Q: A tryptophan stands on a loop of this streptococcal OmpR/PhoB-type domain-containing protein. What binds beside it, and what are the sequences?

A: The candidate binder is a nanobody. Every structure and outcome here is computed by a model, not measured.

Q: The target is MDLGDLVIYHVTHEVHIGDRSLELTVKSFELLWILASNPERAFSKTELYEKVWQEEYVDDSNTLNVHIYALRQELTKYTNSNTPAIKTVWGLGYKMERPRD

The starting nanobody is QVQLQESGGGLVQAGGSLRLSCAVSGSIFPIIFTDWYRQAPGKQRELVASLEGSGTADYADSVKGRFTITRDNAKNTVYLQMNSLKPEDTAVYYCHARSFDLSRYILKGEYWGQGTQVTVSS

Folding the sequences together gives this model.
């Protein structure tokens, strides 16, 4: 699956930005896959958490939010111009924006 | 012990500007999320601006284009620049910070300032 310079191989859990490979935890990979497979779709924090952690979302969003933070750090580590961004959807959760151009 | 010290509040005429500061001290773990909340009399506390690390900022619709959240990592201080102030912005403003053990993805602390009053006169 391709989204700009981001390339994801779900079967092998491989992620590339251009020529570079990303090392992601299982949780970070699954978050990225869900968001990148549905660009521009806003996901609630509950929906993302329950899909990835496979348990009821009963507390606060700190676990999800810090995983999104870490994932954003990985996505912005490389200076490629066509990398998609994870955006906060105020009051709801997160979405992946299509890369510009 | 982690402490948050807000400053910069006060009385200002509509259309004016204020800059709030929140100095963070005593944290062993990195502060990852910093936010500003406000609470007007008789209303619930509402999130106004959020900052992830020192980069990604987001804002409530009611303040977009007028408020800017920033962080100076060297001073360990978070700012809220408030421009084009309206009487509706009158509230107590609270700094909020969360620290994490990033190797374990674990919240280590959640901290609130005592609040600083902002009053915007018409």
């Amino acid at each position: 699956m391709d989204l700009g310079d981001l390339v994801i191989y779900h079967v092998t859990h491989e992620v590339h930005i251009g020529d570079r490979s990303l090392e992601l935890t299982v949780k970070s990979f699954e978050l990225l896959w869900i968001l990148a497979s549905n660009p521009e779709r806003a996901f609630s924090k509950t929906e993302l958490y329950e899909k990835v952690w496979q348990e009821e979302y009963v507390d606060d969003s700190n676990t999800l939010n810090v995983h999104i933070y870490a994932l954003r750090q990985e996505l912005t580590k490389y200076t490629n111009s066509n990398t998609p961004a994870i955006k906060t959807v105020w009051g709801l959760g997160y979405k992946m924006e299509r890369p510009r151009d | 012990q982690v402490q948050l010290q807000e400053s910069g509040g006060g009385l200002v005429q509509a259309g004016g500007s204020l800059r709030l500061s929140c100095a963070v001290s005593g944290s062993i773990f990195p502060i990852i999320f910093t936010d500003w909340y406000r609470q007007a009399p008789g209303k619930q506390r509402e999130l106004v601006a959020s900052l992830e690390g020192s980069g990604t900022a987001d804002y409530a619709d009611s303040v977009k284009g007028r408020f800017t959240i920033t962080r100076d990592n060297a001073k360990n201080t978070v700012y809220l620049q408030m421009n084009s102030l309206k009487p509706e912005d009158t509230a107590v403003y609270y700094c909020h910070a969360r620290s994490f053990d990033l190797s374990r993805y674990i919240l280590k602390g959640e901290y609130w300032g005592q609040g600083t009053q902002v009053t915007v006169s018409s």

Numbering runs sequentially along each chain, not by an antibody scheme. How do the two meet?

A: That tryptophan, the target's W90, lies against the nanobody's framework and CDR2. All three CDRs reach a helical stretch of the target running from N62 to R72.

Q: The nanobody's G53, in CDR2, grazes the target's Y69. What does G53Y do?

A: Predicted affinity increases, and the edit is kept. The tyrosine still only grazes Y69, but the nanobody's D58 gains a hydrogen bond to the target's T88, so the benefit may be indirect.

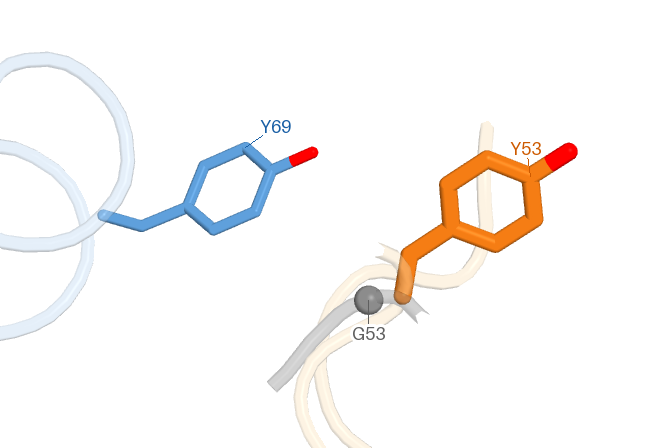
G53Y beside the target's Y69, with the old side chain gray, the new one orange and target residues blue. Here and below, any dashes link polar atoms that lie close in one sampled model; some don't hold up in repeat predictions, and the text doesn't count them.

Q: In CDR3, Y105 rests on the target's V66, H67 and A70. What about Y105M?

A: The design is predicted to bind far worse and has no reliable pose. A flexible methionine probably cannot replace a broad ring lying across the helix.

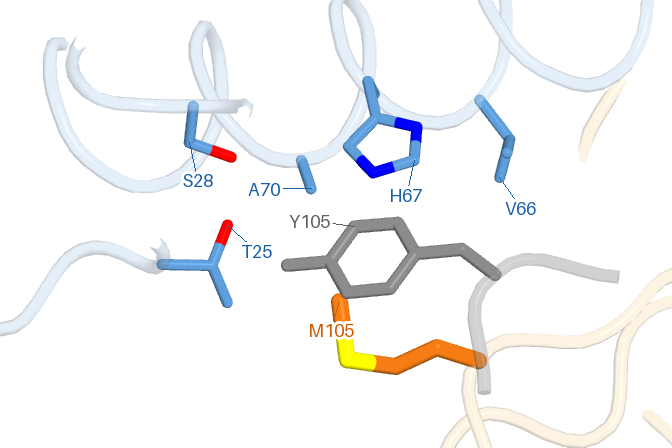
Y105M overlaid on the earlier pose, near the target's V66, H67 and A70.

Q: And Y53D+Y59F+Y105S? Y53 skims the target's Y69, CDR2's Y59 skims its W90, and Y105 covers that same helical patch.

A: The modelled interface deteriorates sharply, leaving no trustworthy placement. Losing the ring at 105 is a plausible cause, though the three edits cannot be separated.

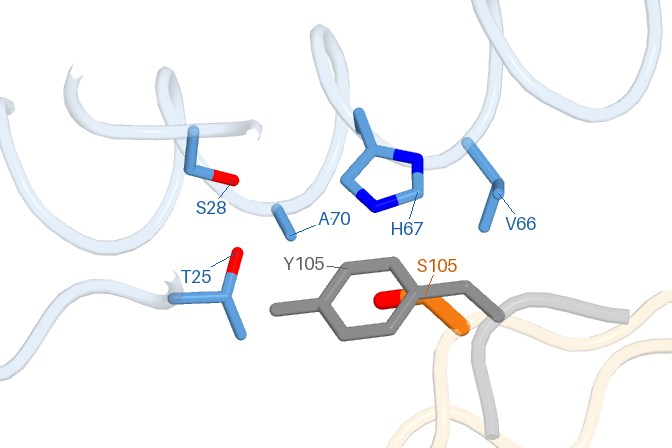
Y105S with the target's V66, H67 and A70.

Q: Y53G+G55T restores the glycine by the target's Y69 and changes a CDR2 residue with no steady target contact. How does it fare?

A: It outperforms in silico and becomes the best design so far, carrying only G55T relative to the start. T55 makes no steady contact either, while hydrogen bonds from the nanobody's S54 and D58 to the target's Q73 and T88 disappear. Contacts don't explain the gain; threonine may restrain the loop.

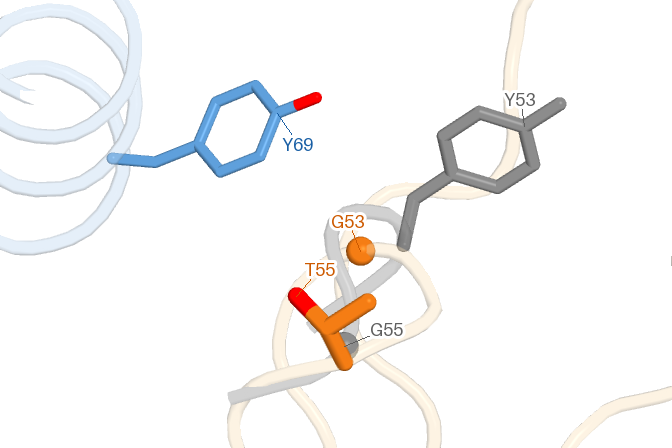
Y53G+G55T near the target's Y69.

Q: CDR3's F100 leans on the target's N62 and V66. What happens with F100H?

A: Predicted affinity decreases. Histidine keeps V66 but loses N62, perhaps because its smaller, more polar ring covers less of the helix.

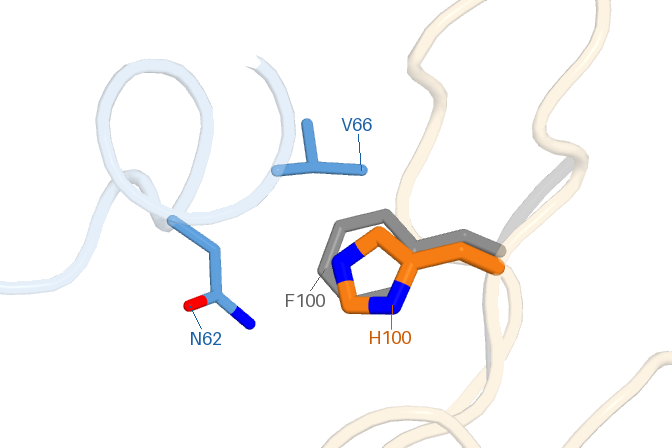
F100H with the target's N62 and V66.

Q: Y59 brushes the target's W90, and Y105 now touches its T25 as well as V66, H67 and A70. What of Y59H+Y105W?

A: The pair is predicted to be deleterious. H59 still brushes W90 and W105 keeps all four partners, but the nanobody's L102 comes off the target's Y69. The bulkier ring may displace CDR3, although H59 could also contribute.

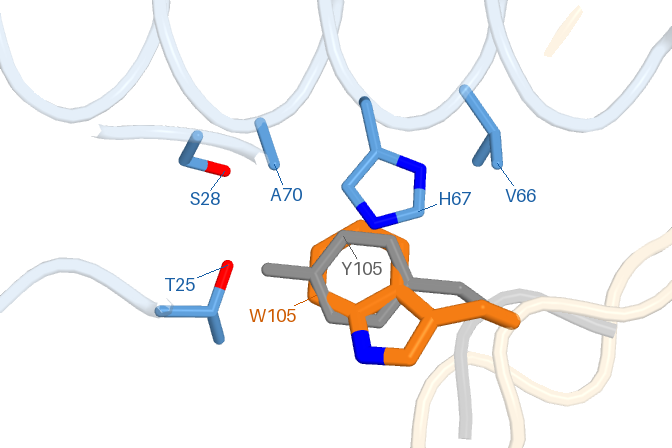
Y105W with the target's T25, V66, H67 and A70.

Q: CDR2's E52 lies against the target's Y69 and forms a salt bridge with its R72. What if it changes along with those two tyrosines, in E52M+Y59N+Y105F?

A: The design underperforms badly in silico, and its position on the target becomes uncertain. It gives up a charge, the ring at 59 and the hydroxyl at 105 together, so no single loss can be blamed.

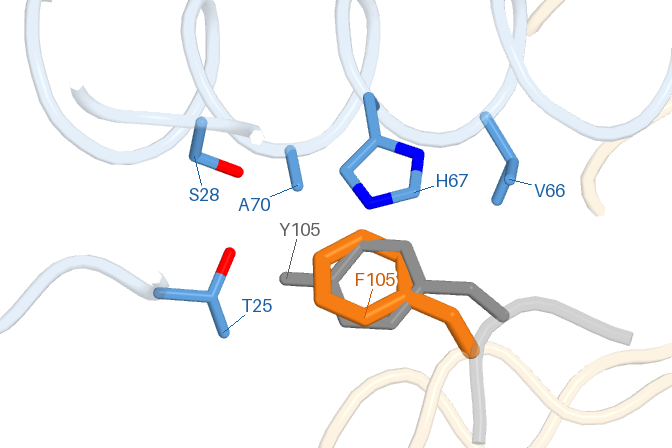
Y105F with the target's T25, V66, H67 and A70.

Q: E52H+Y59F+R98K alters that salt-bridging glutamate, the tyrosine by the target's W90, and a CDR3 arginine hydrogen-bonded to its N62. What is the result?

A: The modelled interface improves, and all three edits join G55T in the best design so far. H52 only skims the target's Y69, R72 and Y94, and F59 skims W90. K98 keeps the hydrogen bond and also nestles against N62. The nanobody's S50 now meets W90, and its D58 regains T88. A closer fit at both ends of the site may outweigh the lost salt bridge, but no edit earns the credit alone.

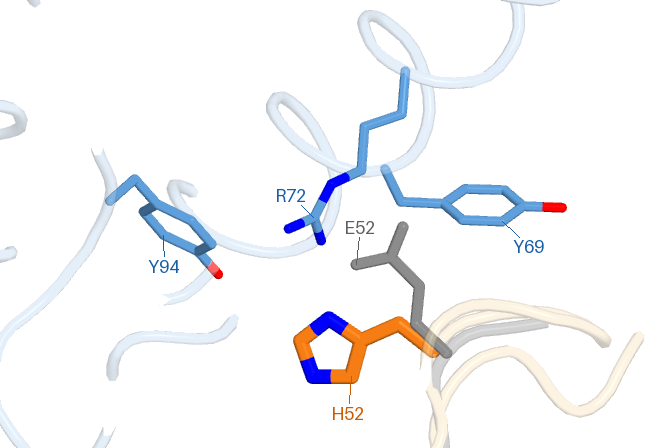
E52H with the target's Y69, R72 and Y94.

Q: With CDR2's S50 against the target's W90 and F59 at its edge, what does S50Y+F59M do?

A: Predicted affinity falls steeply, with no dependable pose. Tyrosine may be too large for the space serine occupies, though F59 loses its ring too.

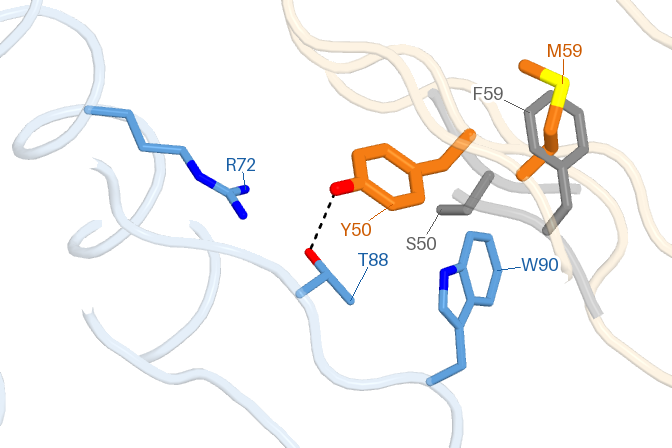
S50Y+F59M with the target's R72, T88 and W90.

Q: CDR2's T56 just reaches the target's R72, F59 borders its W90, and F100 covers its N62 and V66. How about T56Y+F59M+F100S?

A: This is predicted to bind much worse. Y56 lies against the target's Y69 and R72 and hydrogen-bonds to Q73, while M59 stays marginal. But S100 hardly reaches V66, and the nanobody's D58 loses its bond to T88. New peripheral contacts apparently cannot offset such losses.

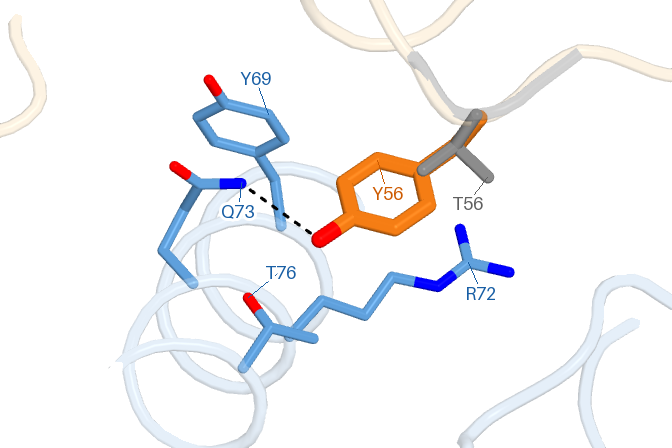
T56Y with the target's Y69, R72, Q73 and T76.

Q: I32, in CDR1, sits on the target's Y69. What comes of I32V+F59T, which also replaces the ring near its W90?

A: The combination is predicted to be strongly deleterious. V32 still meets Y69 and T59 still grazes W90, but the nanobody's D58 loses T88 altogether. Position 59 may help position its neighbour, or the shorter valine may fit less snugly.

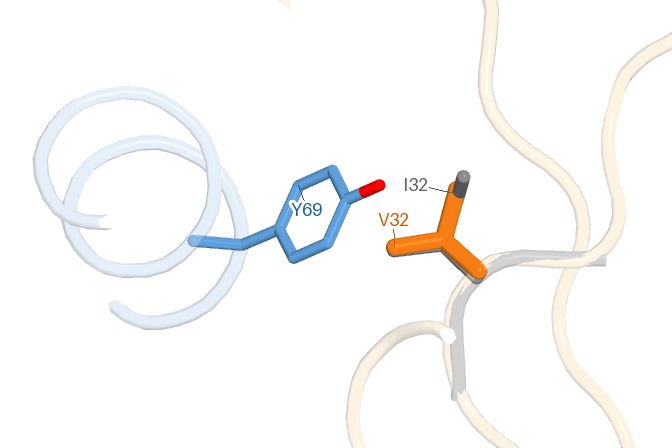
I32V beside the target's Y69.

Q: What about S50A alone, at the serine touching the target's W90?

A: The modelled interface deteriorates greatly, and no convincing pose remains. Only a hydroxyl is removed, which suggests that it supports the fit against W90 or the nanobody's local structure.

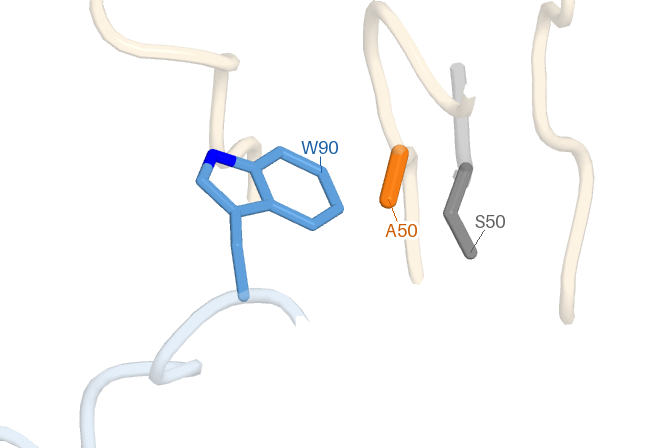
S50A beside the target's W90.

Q: G53Y+F59Y+Y105R changes the light contacts with the target's Y69 and W90, plus the ring over its T25, V66, H67 and A70. How does that go?

A: It is predicted to bind far worse, without a credible placement. Y53 and Y59 have appeared together in a favorable design, so suspicion falls on R105, a flexible, charged side chain facing a partly nonpolar patch.

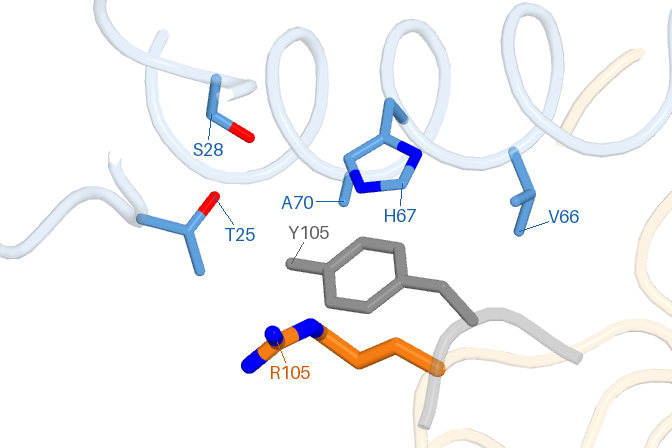
Y105R overlaid on the earlier pose, near the target's T25, V66, H67 and A70.

Q: G53 grazes the target's Y69, while CDR2's D58 touches its T88 and W90 and hydrogen-bonds to T88. What does G53T+D58P give?

A: Predicted affinity drops heavily, and the pose is unresolved. Proline removes the hydrogen-bonding side chain and may distort the backbone, but threonine's branching could also strain the loop.

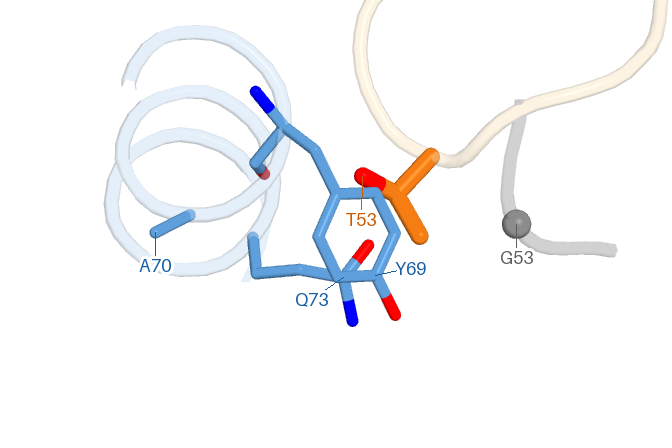
G53T overlaid on the earlier pose, near the target's Y69, A70 and Q73.

Q: In CDR3, L102 contacts the target's Y69 and L107 its N62. What about G53L+L102F+L107S, which also replaces the glycine beside Y69?

A: It underperforms by a wide margin in silico and finds no stable placement. Two larger side chains might crowd Y69, while serine might leave N62 uncovered; their shares are unknown.

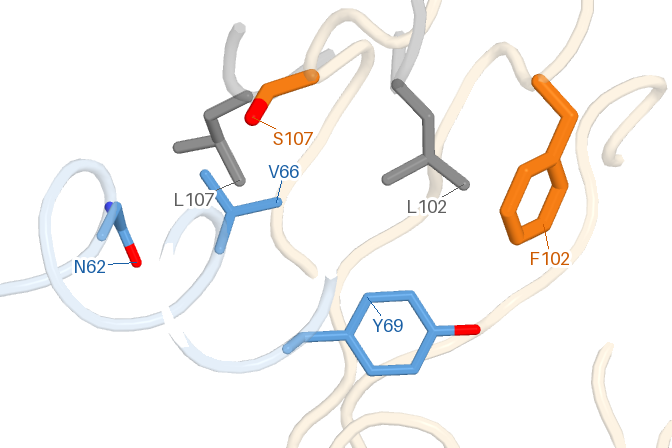
L102F+L107S overlaid on the earlier pose, near the target's N62, V66 and Y69.

Q: How does F100L change the contact with the target's N62 and V66?

A: The edit is predicted to be deleterious. Leucine holds V66 but misses N62, and the nanobody's S50 slips off the target's W90. Histidine and serine also miss N62, so phenylalanine's size and flat shape seem to matter beyond hydrophobicity.

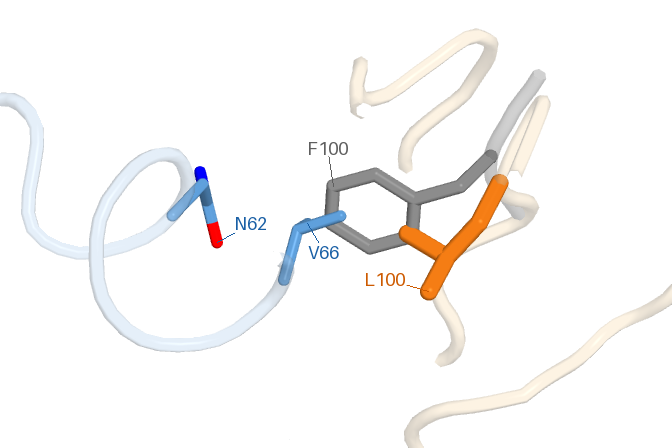
F100L with the target's N62 and V66.

Q: And Y105V, at the tyrosine spanning the target's T25, V66, H67 and A70?

A: Predicted affinity decreases sharply, and the nanobody cannot be placed with confidence. Valine is probably too short to bridge those residues.

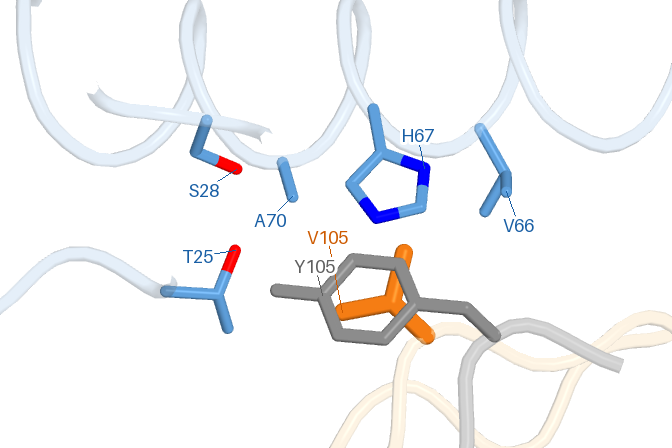
Y105V with the target's T25, V66, H67 and A70.

Q: Which design is best overall?

A: The one carrying E52H+G55T+Y59F+R98K. It is predicted to bind far better than the start, with a moderately confident interface. Its sequence is QVQLQESGGGLVQAGGSLRLSCAVSGSIFPIIFTDWYRQAPGKQRELVASLHGSTTADFADSVKGRFTITRDNAKNTVYLQMNSLKPEDTAVYYCHAKSFDLSRYILKGEYWGQGTQVTVSS

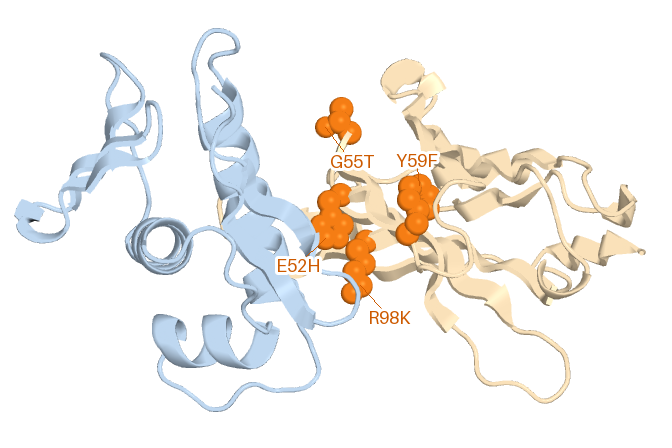
The final complex, with the target pale blue, the nanobody pale orange and side chains differing from the start as orange spheres.

Q: What does this target want from a binder?

A: The predictions favor aromatic cover for its helix: the nanobody's Y105 across T25, V66, H67 and A70, and its F100 across N62 and V66. The nanobody's I32, F33 and L102 give the target's Y69 nonpolar neighbours, while its K98 and L107 meet N62, the lysine through a hydrogen bond.

Around the target's W90, they favor a small hydroxyl side chain at nanobody position 50, alongside L47, A60 and D58, which also hydrogen-bonds to the target's T88. Threonine at 55 helps without steady contact, and a salt bridge to the target's R72 appears dispensable. Phenylalanine or tyrosine seems safest at 59, though that position never changes alone.

The predictions argue against removing the ring at 105, shrinking F100 or replacing S50, and against assuming that extra contacts at the rim will compensate for weakening these positions.